Engineer: The site mixes greasy side chains with charged and polar ones, across helices and loops. How does a nanobody cover such a surface without burying polar groups that have no partner? The target is a helix-turn-helix transcriptional regulator from Ligilactobacillus saerimneri.

Target sequence: MNTWDDLLKNQTALTKEEVYIIDSLSSLVVQRIKRGITQAELAKQMGMSQSQLARLENLDYFPEITMLYKYTAGLAAQIENNKKI

Starting nanobody: QVQLVESGGGLVQAGGSLTLSCVASGRTFRKYSMGWFRQAPGKEREFVAAIGAFSGRTNYADSVKGRFTISRDDAKNTVYLQMNSLKPEETAVYYCAATRLTLYASDAELYDYWGQGTQVTVSS

This is the structural model for those sequences.
């Protein structure tokens, strides 16, 4: 797991794949916010604590690509759950 | 955790040019996407331009495309807005803003940190 501090200290340029991951996560976070889904609600769907999700969304560490899949699935589940009410 | 200070505003003739600067305090400037917004008296704050953190992708409001250029210098923690061919209707307070979202966003609600603004006045 790479942190921002690790990358910035070495002034390493991000690869195209790394940029794709963080930009994709950013797009998903926008979806969560626009749909009015809280971090607590999404974290529950993702099987993590709200604080773990907050750290992810704050980019306290560099996310792995599997996190995009978990985030996407969690959003889909919460959207379906919101439709039932 | 991030403070933003705009500068470079002032009075300019229609058709003229002006460069705005926004200096950020903070060691993690490189992970923020940066945007410029403006607000004329009695109007809502409107999106002007934004630049993504690592991708460097830019987006512009349709009204400024081809005339304004946003850029960033991560070594100086600074984002710039080059404004050319200025029009009187572009008179406004210009705000610098930052978001932890790495992809550009045009909605002001997605920006976490805001500067105090710098006045730009374009005389006819």
């Amino acid at each position: 797991m790479n942190t921002w501090d690790d990358l910035l200290k070495n002034q390493t340029a991000l690869t195209k794949e790394e940029v794709y991951i963080i930009d994709s996560l950013s797009s998903l976070v926008v979806q969560r916010i626009k749909r009015g889904i809280t971090q607590a609600e999404l974290a529950k769907q993702m099987g993590m604590s709200q604080s773990q999700l907050a750290r992810l969304e704050n980019l306290d560490y560099f996310p792995e690509i599997t996190m995009l899949y978990k985030y996407t699935a969690g959003l889909a589940a919460q959207i379906e759950n919101n439709k039932k009410i | 955790q991030v403070q933003l200070v705009e500068s470079g505003g002032g009075l300019v003739q229609a058709g003229g040019s002006l460069t705005l600067s926004c200096v950020a305090s903070g060691r993690t400037f490189r992970k923020y996407s940066m945007g410029w917004f403006r607000q004329a008296p009695g109007k809502e704050r409107e999106f002007v331009a934004a630049i993504g953190a690592f991708s460097g992708r830019t987006n512009y409001a349709d009204s400024v495309k081809g005339r304004f250029t946003i850029s960033r210098d991560d070594a100086k923690n600074t984002v710039y807005l080059q404004m050319n061919s200025l029009k009187p209707e572009e008179t406004a307070v210009y705000y610098c803003a930052a978001t932890r979202l790495t992809l550009y966003a045009s909605d002001a609600e997605l920006y976490d940190y805001w500067g105090q603004g710098t006045q730009v006045t374009v005389s006819s």

Analyst: Every structure and every effect on binding here is a model's computed estimate, with nothing measured. Numbering runs sequentially along each chain and follows no antibody scheme. The starting nanobody has no reliably placed pose on the target.

Engineer: Take p.Lys31Gln in the binder's CDR1, where the lysine has no contacts we can assign. What happens?

Analyst: Predicted binding is essentially unchanged, so the parent sequence stays. The variant is just as hard to place, which leaves little to learn about removing this charge.

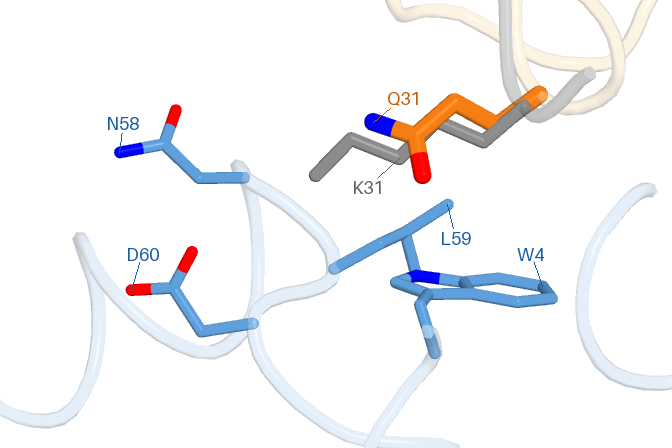
The p.Lys31Gln site near target Trp4, Asn58, Leu59 and Asp60, with the old side chain gray, the new one orange and target residues blue. In every panel, a dashed line is a polar contact in that particular model; only those that persist from model to model count as bonds in the text.

Engineer: What about p.Phe54Ile+p.Glu109Tyr, in CDR2 and CDR3? Neither original residue has a known partner.

Analyst: The prediction hardly moves, and neither mutation is kept. There is still no dependable pose, so this says little about what either position would need in a formed interface.

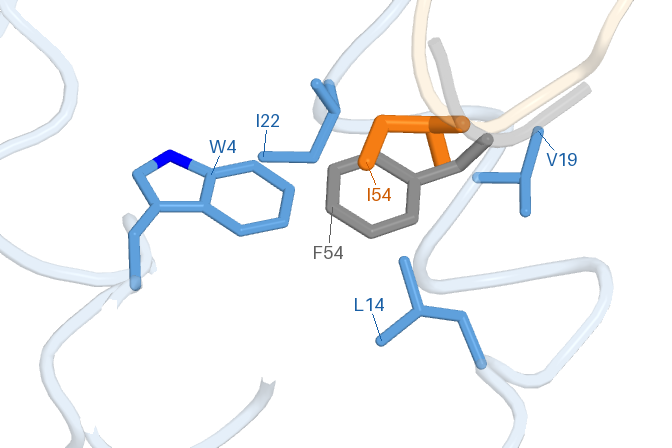
The p.Phe54Ile site with target Trp4, Leu14, Val19 and Ile22.

Engineer: How does p.Ala105Val fare? That CDR3 alanine also lacks assignable contacts.

Analyst: It gives a predicted gain, and Val105 enters the parent sequence. The valine just brushes the target's Val30. So faint a contact hardly explains the result; the branched side chain may instead influence the loop's shape.

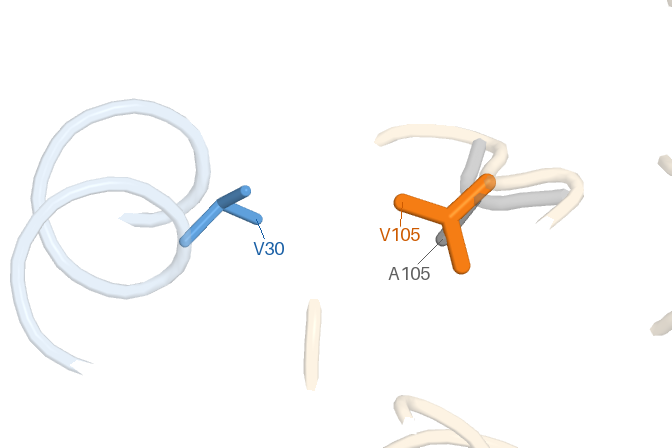
The p.Ala105Val site beside target Val30.

Engineer: In CDR2, Ser55 grazes the target's Val19 and Asp23. What does p.Ser55Asp do?

Analyst: A predicted gain follows, and Asp55 is carried forward. It only skims Val19, but elsewhere the binder's Arg30 now packs against target Leu8, and its Phe54 against target Leu59. An acid near Asp23 is not an obvious fit, so the benefit is probably indirect, through how the loops sit.

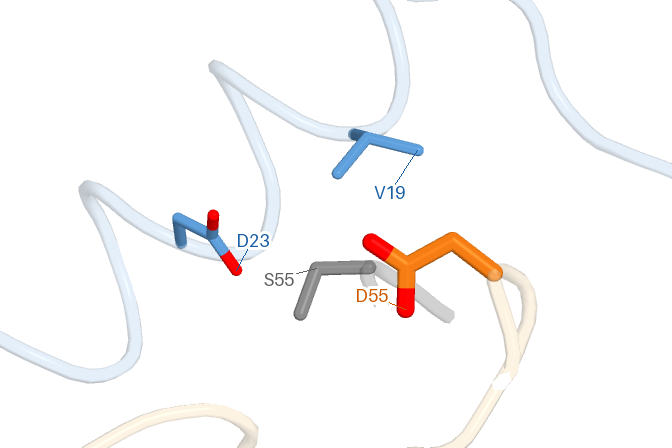
The p.Ser55Asp site with target Val19 and Asp23.

Engineer: Besides resting on Leu8, that CDR1 arginine hydrogen-bonds to the backbone of target Gln11. And with p.Arg30His?

Analyst: The predicted loss is large, so arginine stays. Histidine still meets Leu8, but the hydrogen bond is gone and the pose shifts. The rearrangement may matter more than the single bond, though the contacts cannot separate the two.

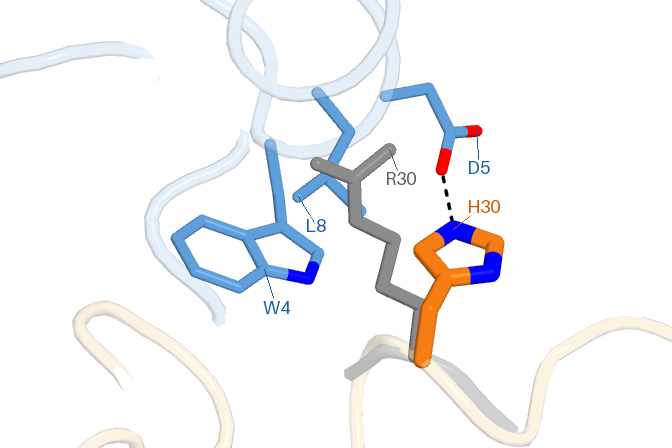
The p.Arg30His site with target Trp4, Asp5 and Leu8, the old binder laid onto the new pose.

Engineer: Leu103 in CDR3 lies against the target's Asp23 and Ser27. What comes of p.Leu103His?

Analyst: A large predicted loss, and the mutation is dropped. His103 still touches Asp23, and its backbone hydrogen-bonds to target Ser26, but the Ser27 contact goes. The binder also loses Phe54's packing on Leu59 and a salt bridge from its Arg57 to Asp23. Leucine's shape probably fits here in a way that supports those other contacts, even though its neighbors are polar.

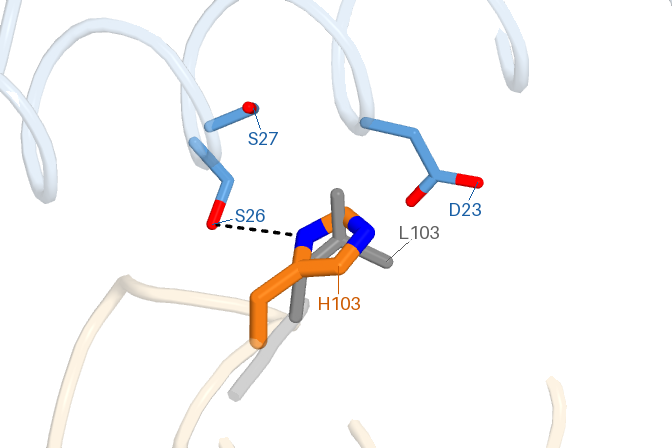
The p.Leu103His site with target Asp23, Ser26 and Ser27.

Engineer: Consider p.Arg57Tyr, at the CDR2 residue that forms that salt bridge with target Asp23.

Analyst: That brings a steep predicted loss, and the parent sequence stands. The nanobody can no longer be placed with confidence. Tyrosine can donate a hydrogen bond but has no positive charge to offer the carboxylate, which is the likely problem.

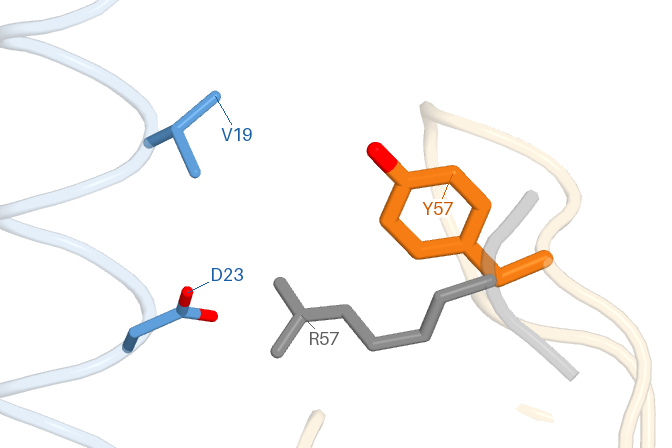
The p.Arg57Tyr site with target Val19 and Asp23.

Engineer: Arg100 in CDR3 packs against the target's Asn58 and hydrogen-bonds to it. How does p.Arg100Glu compare?

Analyst: It shows a large predicted loss and is set aside. No trustworthy pose remains. The target has Glu57 and Asp60 in this stretch, so repulsion of the new acid is a plausible cause.

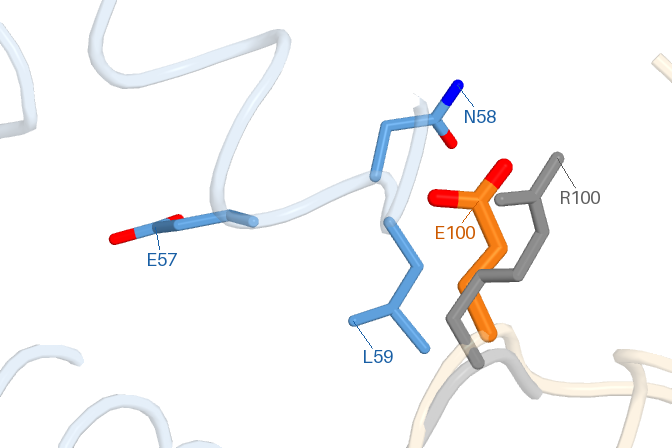
The p.Arg100Glu site with target Glu57, Asn58 and Leu59, the variant laid onto the earlier design's pose.

Engineer: What if the binder's Arg57, paired with target Asp23, becomes small and polar through p.Arg57Ser?

Analyst: The model predicts a heavy loss, so Arg57 remains. Serine makes no lasting contact, and the binder's Phe54 and Leu103 lose their hold on Leu59 and Asp23, respectively. Since small and bulky neutral replacements both fare badly, the missing charge and reach are likelier causes than crowding.

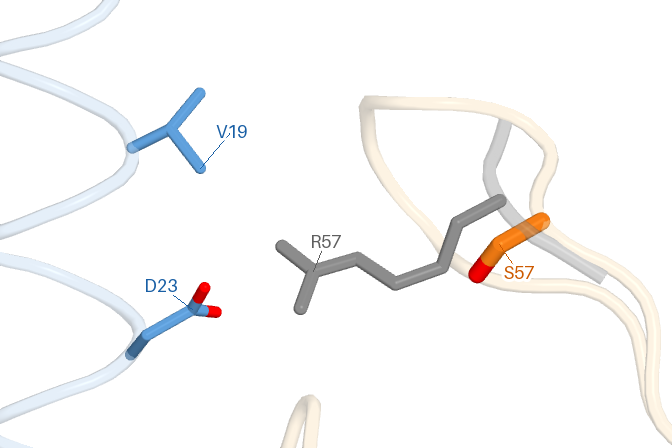
The p.Arg57Ser site with target Val19 and Asp23.

Engineer: The binder's Phe54 sits among target Trp4, Leu8, Leu14, Ile22 and Leu59, while its Val105 now has no steady partner. What is the result of p.Phe54Tyr+p.Val105Tyr?

Analyst: Together they give a predicted loss, and neither is retained. Tyr54 keeps Trp4, Leu14 and Ile22 but loses Leu8 and Leu59, and Tyr105 finds nothing to hold. A hydroxyl may be unwelcome in such a greasy patch, but either mutation could be responsible.

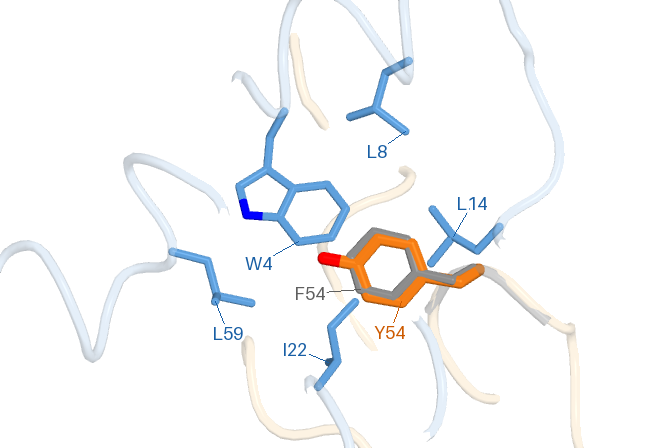
The p.Phe54Tyr site with target Trp4, Leu8, Leu14, Ile22 and Leu59.

Engineer: Then p.Asp55Tyr+p.Leu101Ile. The binder's Asp55 only grazes target Val19, and its Leu101, in CDR3, packs against target Ser26, Val29 and Val30.

Analyst: This pair ends in a large predicted loss, leaving the parent sequence as it is. The pose becomes too uncertain to read. Tyrosine adds considerable bulk, and isoleucine branches closer to the backbone than leucine. Either could spoil the fit, and this variant cannot tell us which.

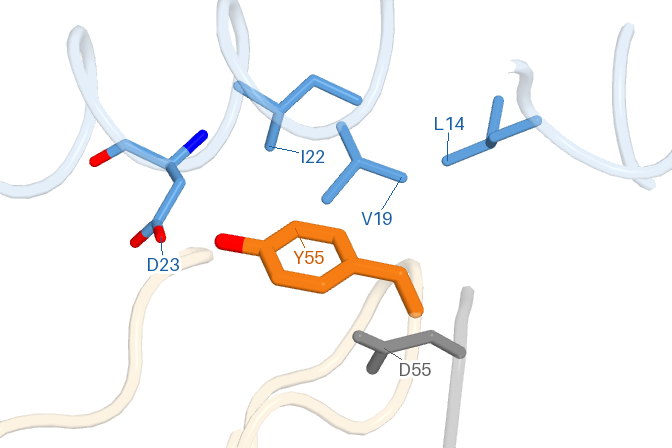
The p.Asp55Tyr site with target Leu14, Val19, Ile22 and Asp23.

Engineer: What does p.Arg100Ile do to the binder position that packs on target Asn58 and hydrogen-bonds to it?

Analyst: There is a predicted gain, and Ile100 joins the parent sequence. Isoleucine gives up the hydrogen bond but packs on both Asn58 and target Leu59, while the binder's Phe54 loses touch with Leu59. Positive charge is evidently dispensable here. Read alongside the glutamate variant, this suggests a spot that rewards nonpolar packing and tolerates acid poorly.

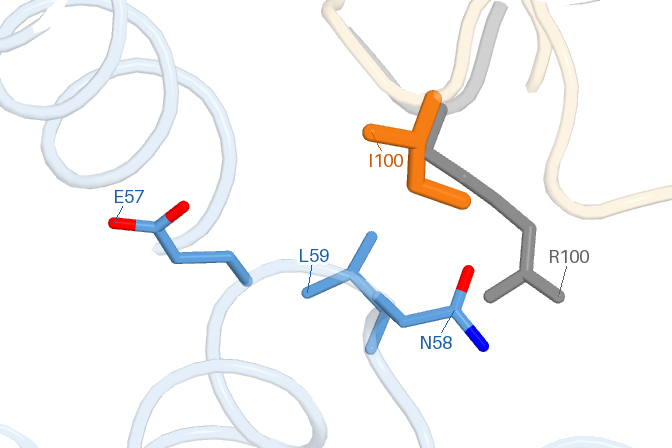
The p.Arg100Ile site with target Glu57, Asn58 and Leu59.

Engineer: In this parent sequence, the binder's Arg30 hydrogen-bonds to the backbone of target Thr12. What about p.Arg30Gln?

Analyst: It is roughly neutral in the prediction and is not adopted. Glutamine trades that bond for packing on target Leu8, so arginine seems replaceable. Histidine also touched Leu8, in an earlier parent sequence, and these contacts do not explain why the two fare so differently.

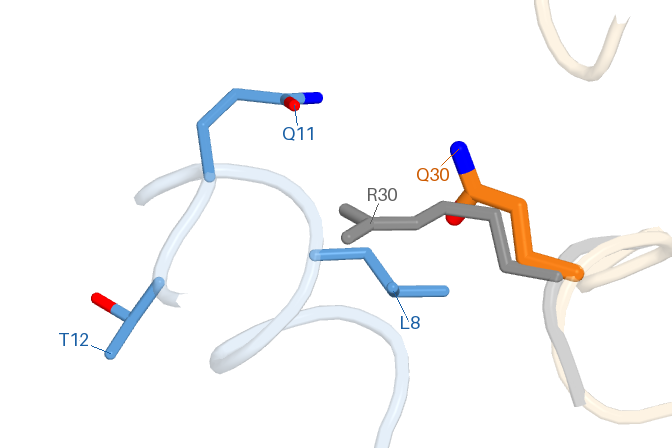
The p.Arg30Gln site with target Leu8, Gln11 and Thr12.

Engineer: And p.Arg30Tyr+p.Ala108Pro? The binder's Arg30 has that bond to Thr12, and Ala108 in CDR3 makes no regular contact.

Analyst: The combination yields a predicted gain, and both are carried forward. Tyr30 packs against target Trp4, and the binder's Phe54 regains Leu59. Pro108 has no steady contact either. Aromatic packing could help, as could a proline stiffening the loop, but neither mutation is tested alone.

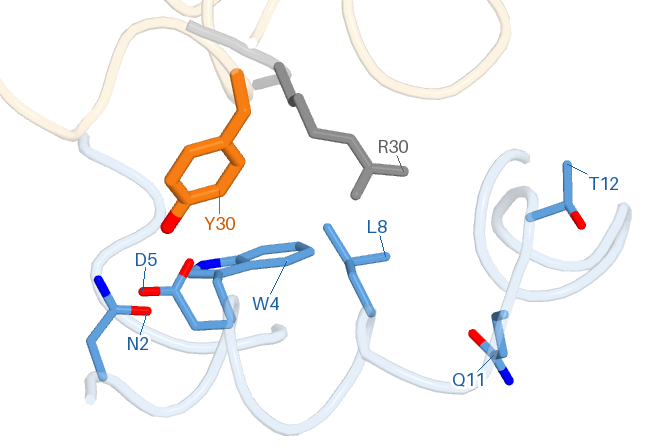
The p.Arg30Tyr site with target Asn2, Trp4, Asp5, Leu8, Gln11 and Thr12.

Engineer: The binder's Arg57 still pairs with target Asp23. How does p.Arg57Glu turn out?

Analyst: Reversing the charge causes a large predicted loss, so arginine is kept. Glutamate holds no stable contact and would be expected to repel Asp23. Tyrosine, serine and glutamate all remove the positive charge, which points to this salt bridge as an anchor.

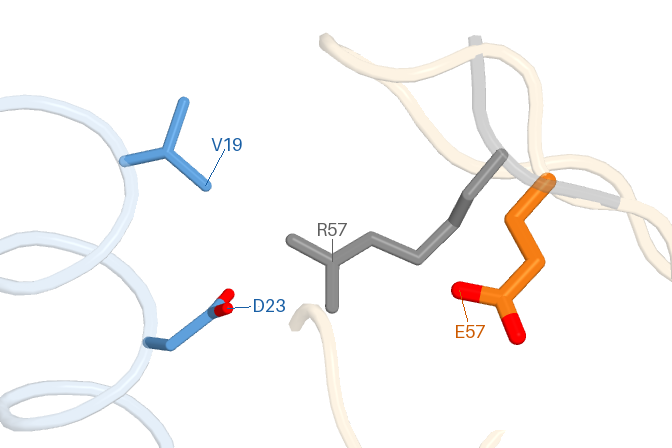
The p.Arg57Glu site with target Val19 and Asp23.

Engineer: Leu110 in CDR3 covers the target's Val30 and Ile33. What follows from p.Leu110Val?

Analyst: A predicted loss, and Leu110 stays. Valine scarcely reaches Val30 and misses Ile33. The binder's Tyr30 and Phe54 both leave Trp4, and its Leu101 leaves Val30. New contacts do appear: Tyr30 hydrogen-bonds to target Asp5 and packs on target Lys9, and the binder's Lys31 forms a salt bridge with Asp5. These apparently cannot repay the lost hydrophobic packing.

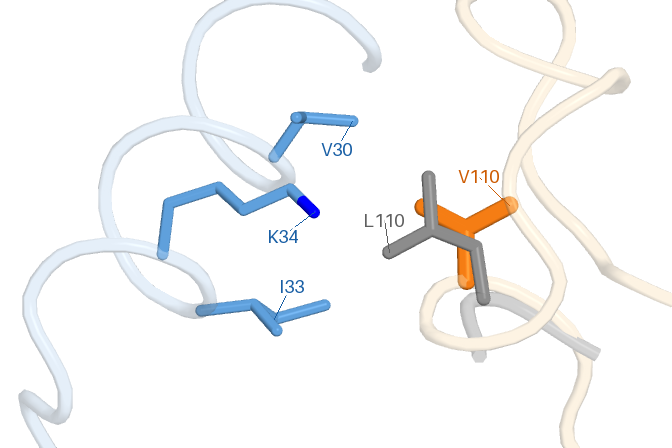
The p.Leu110Val site with target Val30, Ile33 and Lys34.

Engineer: The binder's Phe54 currently packs on target Trp4, Leu14, Ile22 and Leu59. What is the effect of p.Phe54Leu?

Analyst: The variant suffers a large predicted loss and is not kept. Leucine retains Trp4, Leu14 and Ile22 but falls short of Leu59, and a new salt bridge from binder Glu109 to target Lys34 does not compensate. Being hydrophobic seems insufficient here; the ring's breadth probably fills the space better.

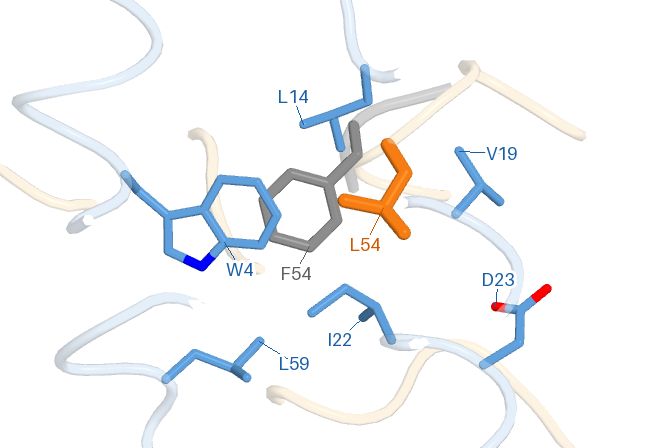
The p.Phe54Leu site with target Trp4, Leu14, Val19, Ile22, Asp23 and Leu59.

Engineer: And p.Phe54Ile by itself, starting from those same phenylalanine contacts?

Analyst: Here the predicted loss is also large, and Phe54 remains. Isoleucine holds only Leu14, consistent with a side chain too short to span the patch. This mutation made no apparent difference when paired with p.Glu109Tyr, but that was probably because there was no settled interface to disrupt.

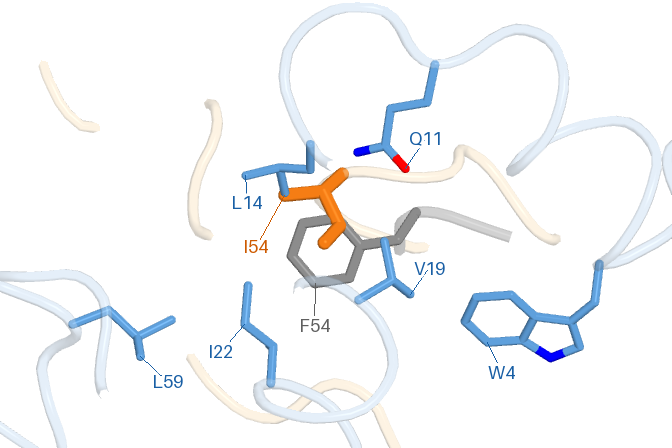
The p.Phe54Ile site with target Trp4, Gln11, Leu14, Val19, Ile22 and Leu59.

Engineer: Which design comes out best overall?

Analyst: The one carrying p.Arg30Tyr+p.Ser55Asp+p.Arg100Ile+p.Ala105Val+p.Ala108Pro. It shows a large predicted gain over the start, and its interface is modelled with confidence.

Final nanobody: QVQLVESGGGLVQAGGSLTLSCVASGRTFYKYSMGWFRQAPGKEREFVAAIGAFDGRTNYADSVKGRFTISRDDAKNTVYLQMNSLKPEETAVYYCAATILTLYVSDPELYDYWGQGTQVTVSS

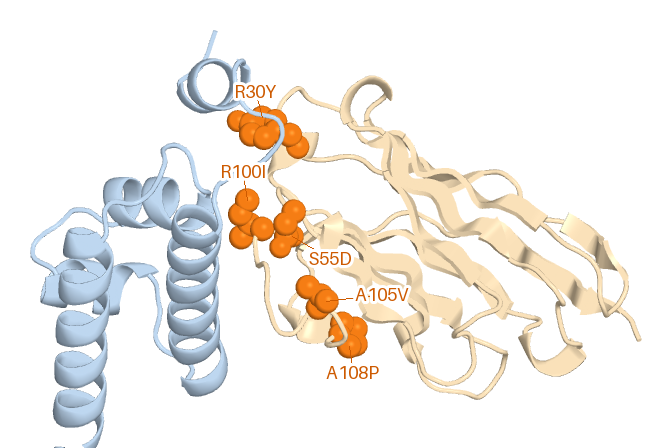
The whole final complex, with the target pale blue, the binder pale orange and the side chains that differ from the start as orange spheres.

Engineer: So what does this target want from a binder?

Analyst: The predictions favor phenylalanine at binder position 54, spanning target Trp4, Leu14, Ile22 and Leu59, and arginine at 57, paired with target Asp23. In CDR3 they favor nonpolar packing: Ile100 on target Asn58 and Leu59, Leu103 on Asp23 and Ser27, and Leu110 on Val30 and Ile33. Val105 and Asp55 seem to help indirectly, while Tyr30, resting on Trp4, is supported only together with Pro108.

Other modelled contacts are less well tested. The binder's Leu101 lies on target Ser26, Val29 and Val30, and its Tyr104 also covers Val30. Its Thr102 hydrogen-bonds to Asp23 and Ser26, and its Asp107 pairs with Lys34. Its Lys31 pairs with Asp60 and hydrogen-bonds to the backbone of Asn58 and Leu59.

The predictions argue against removing the positive charge at binder position 57, shrinking 54 or 110, placing an acid at 100, or putting histidine at 30 or 103. They also favor preserving hydrophobic packing over exchanging it for new salt bridges elsewhere.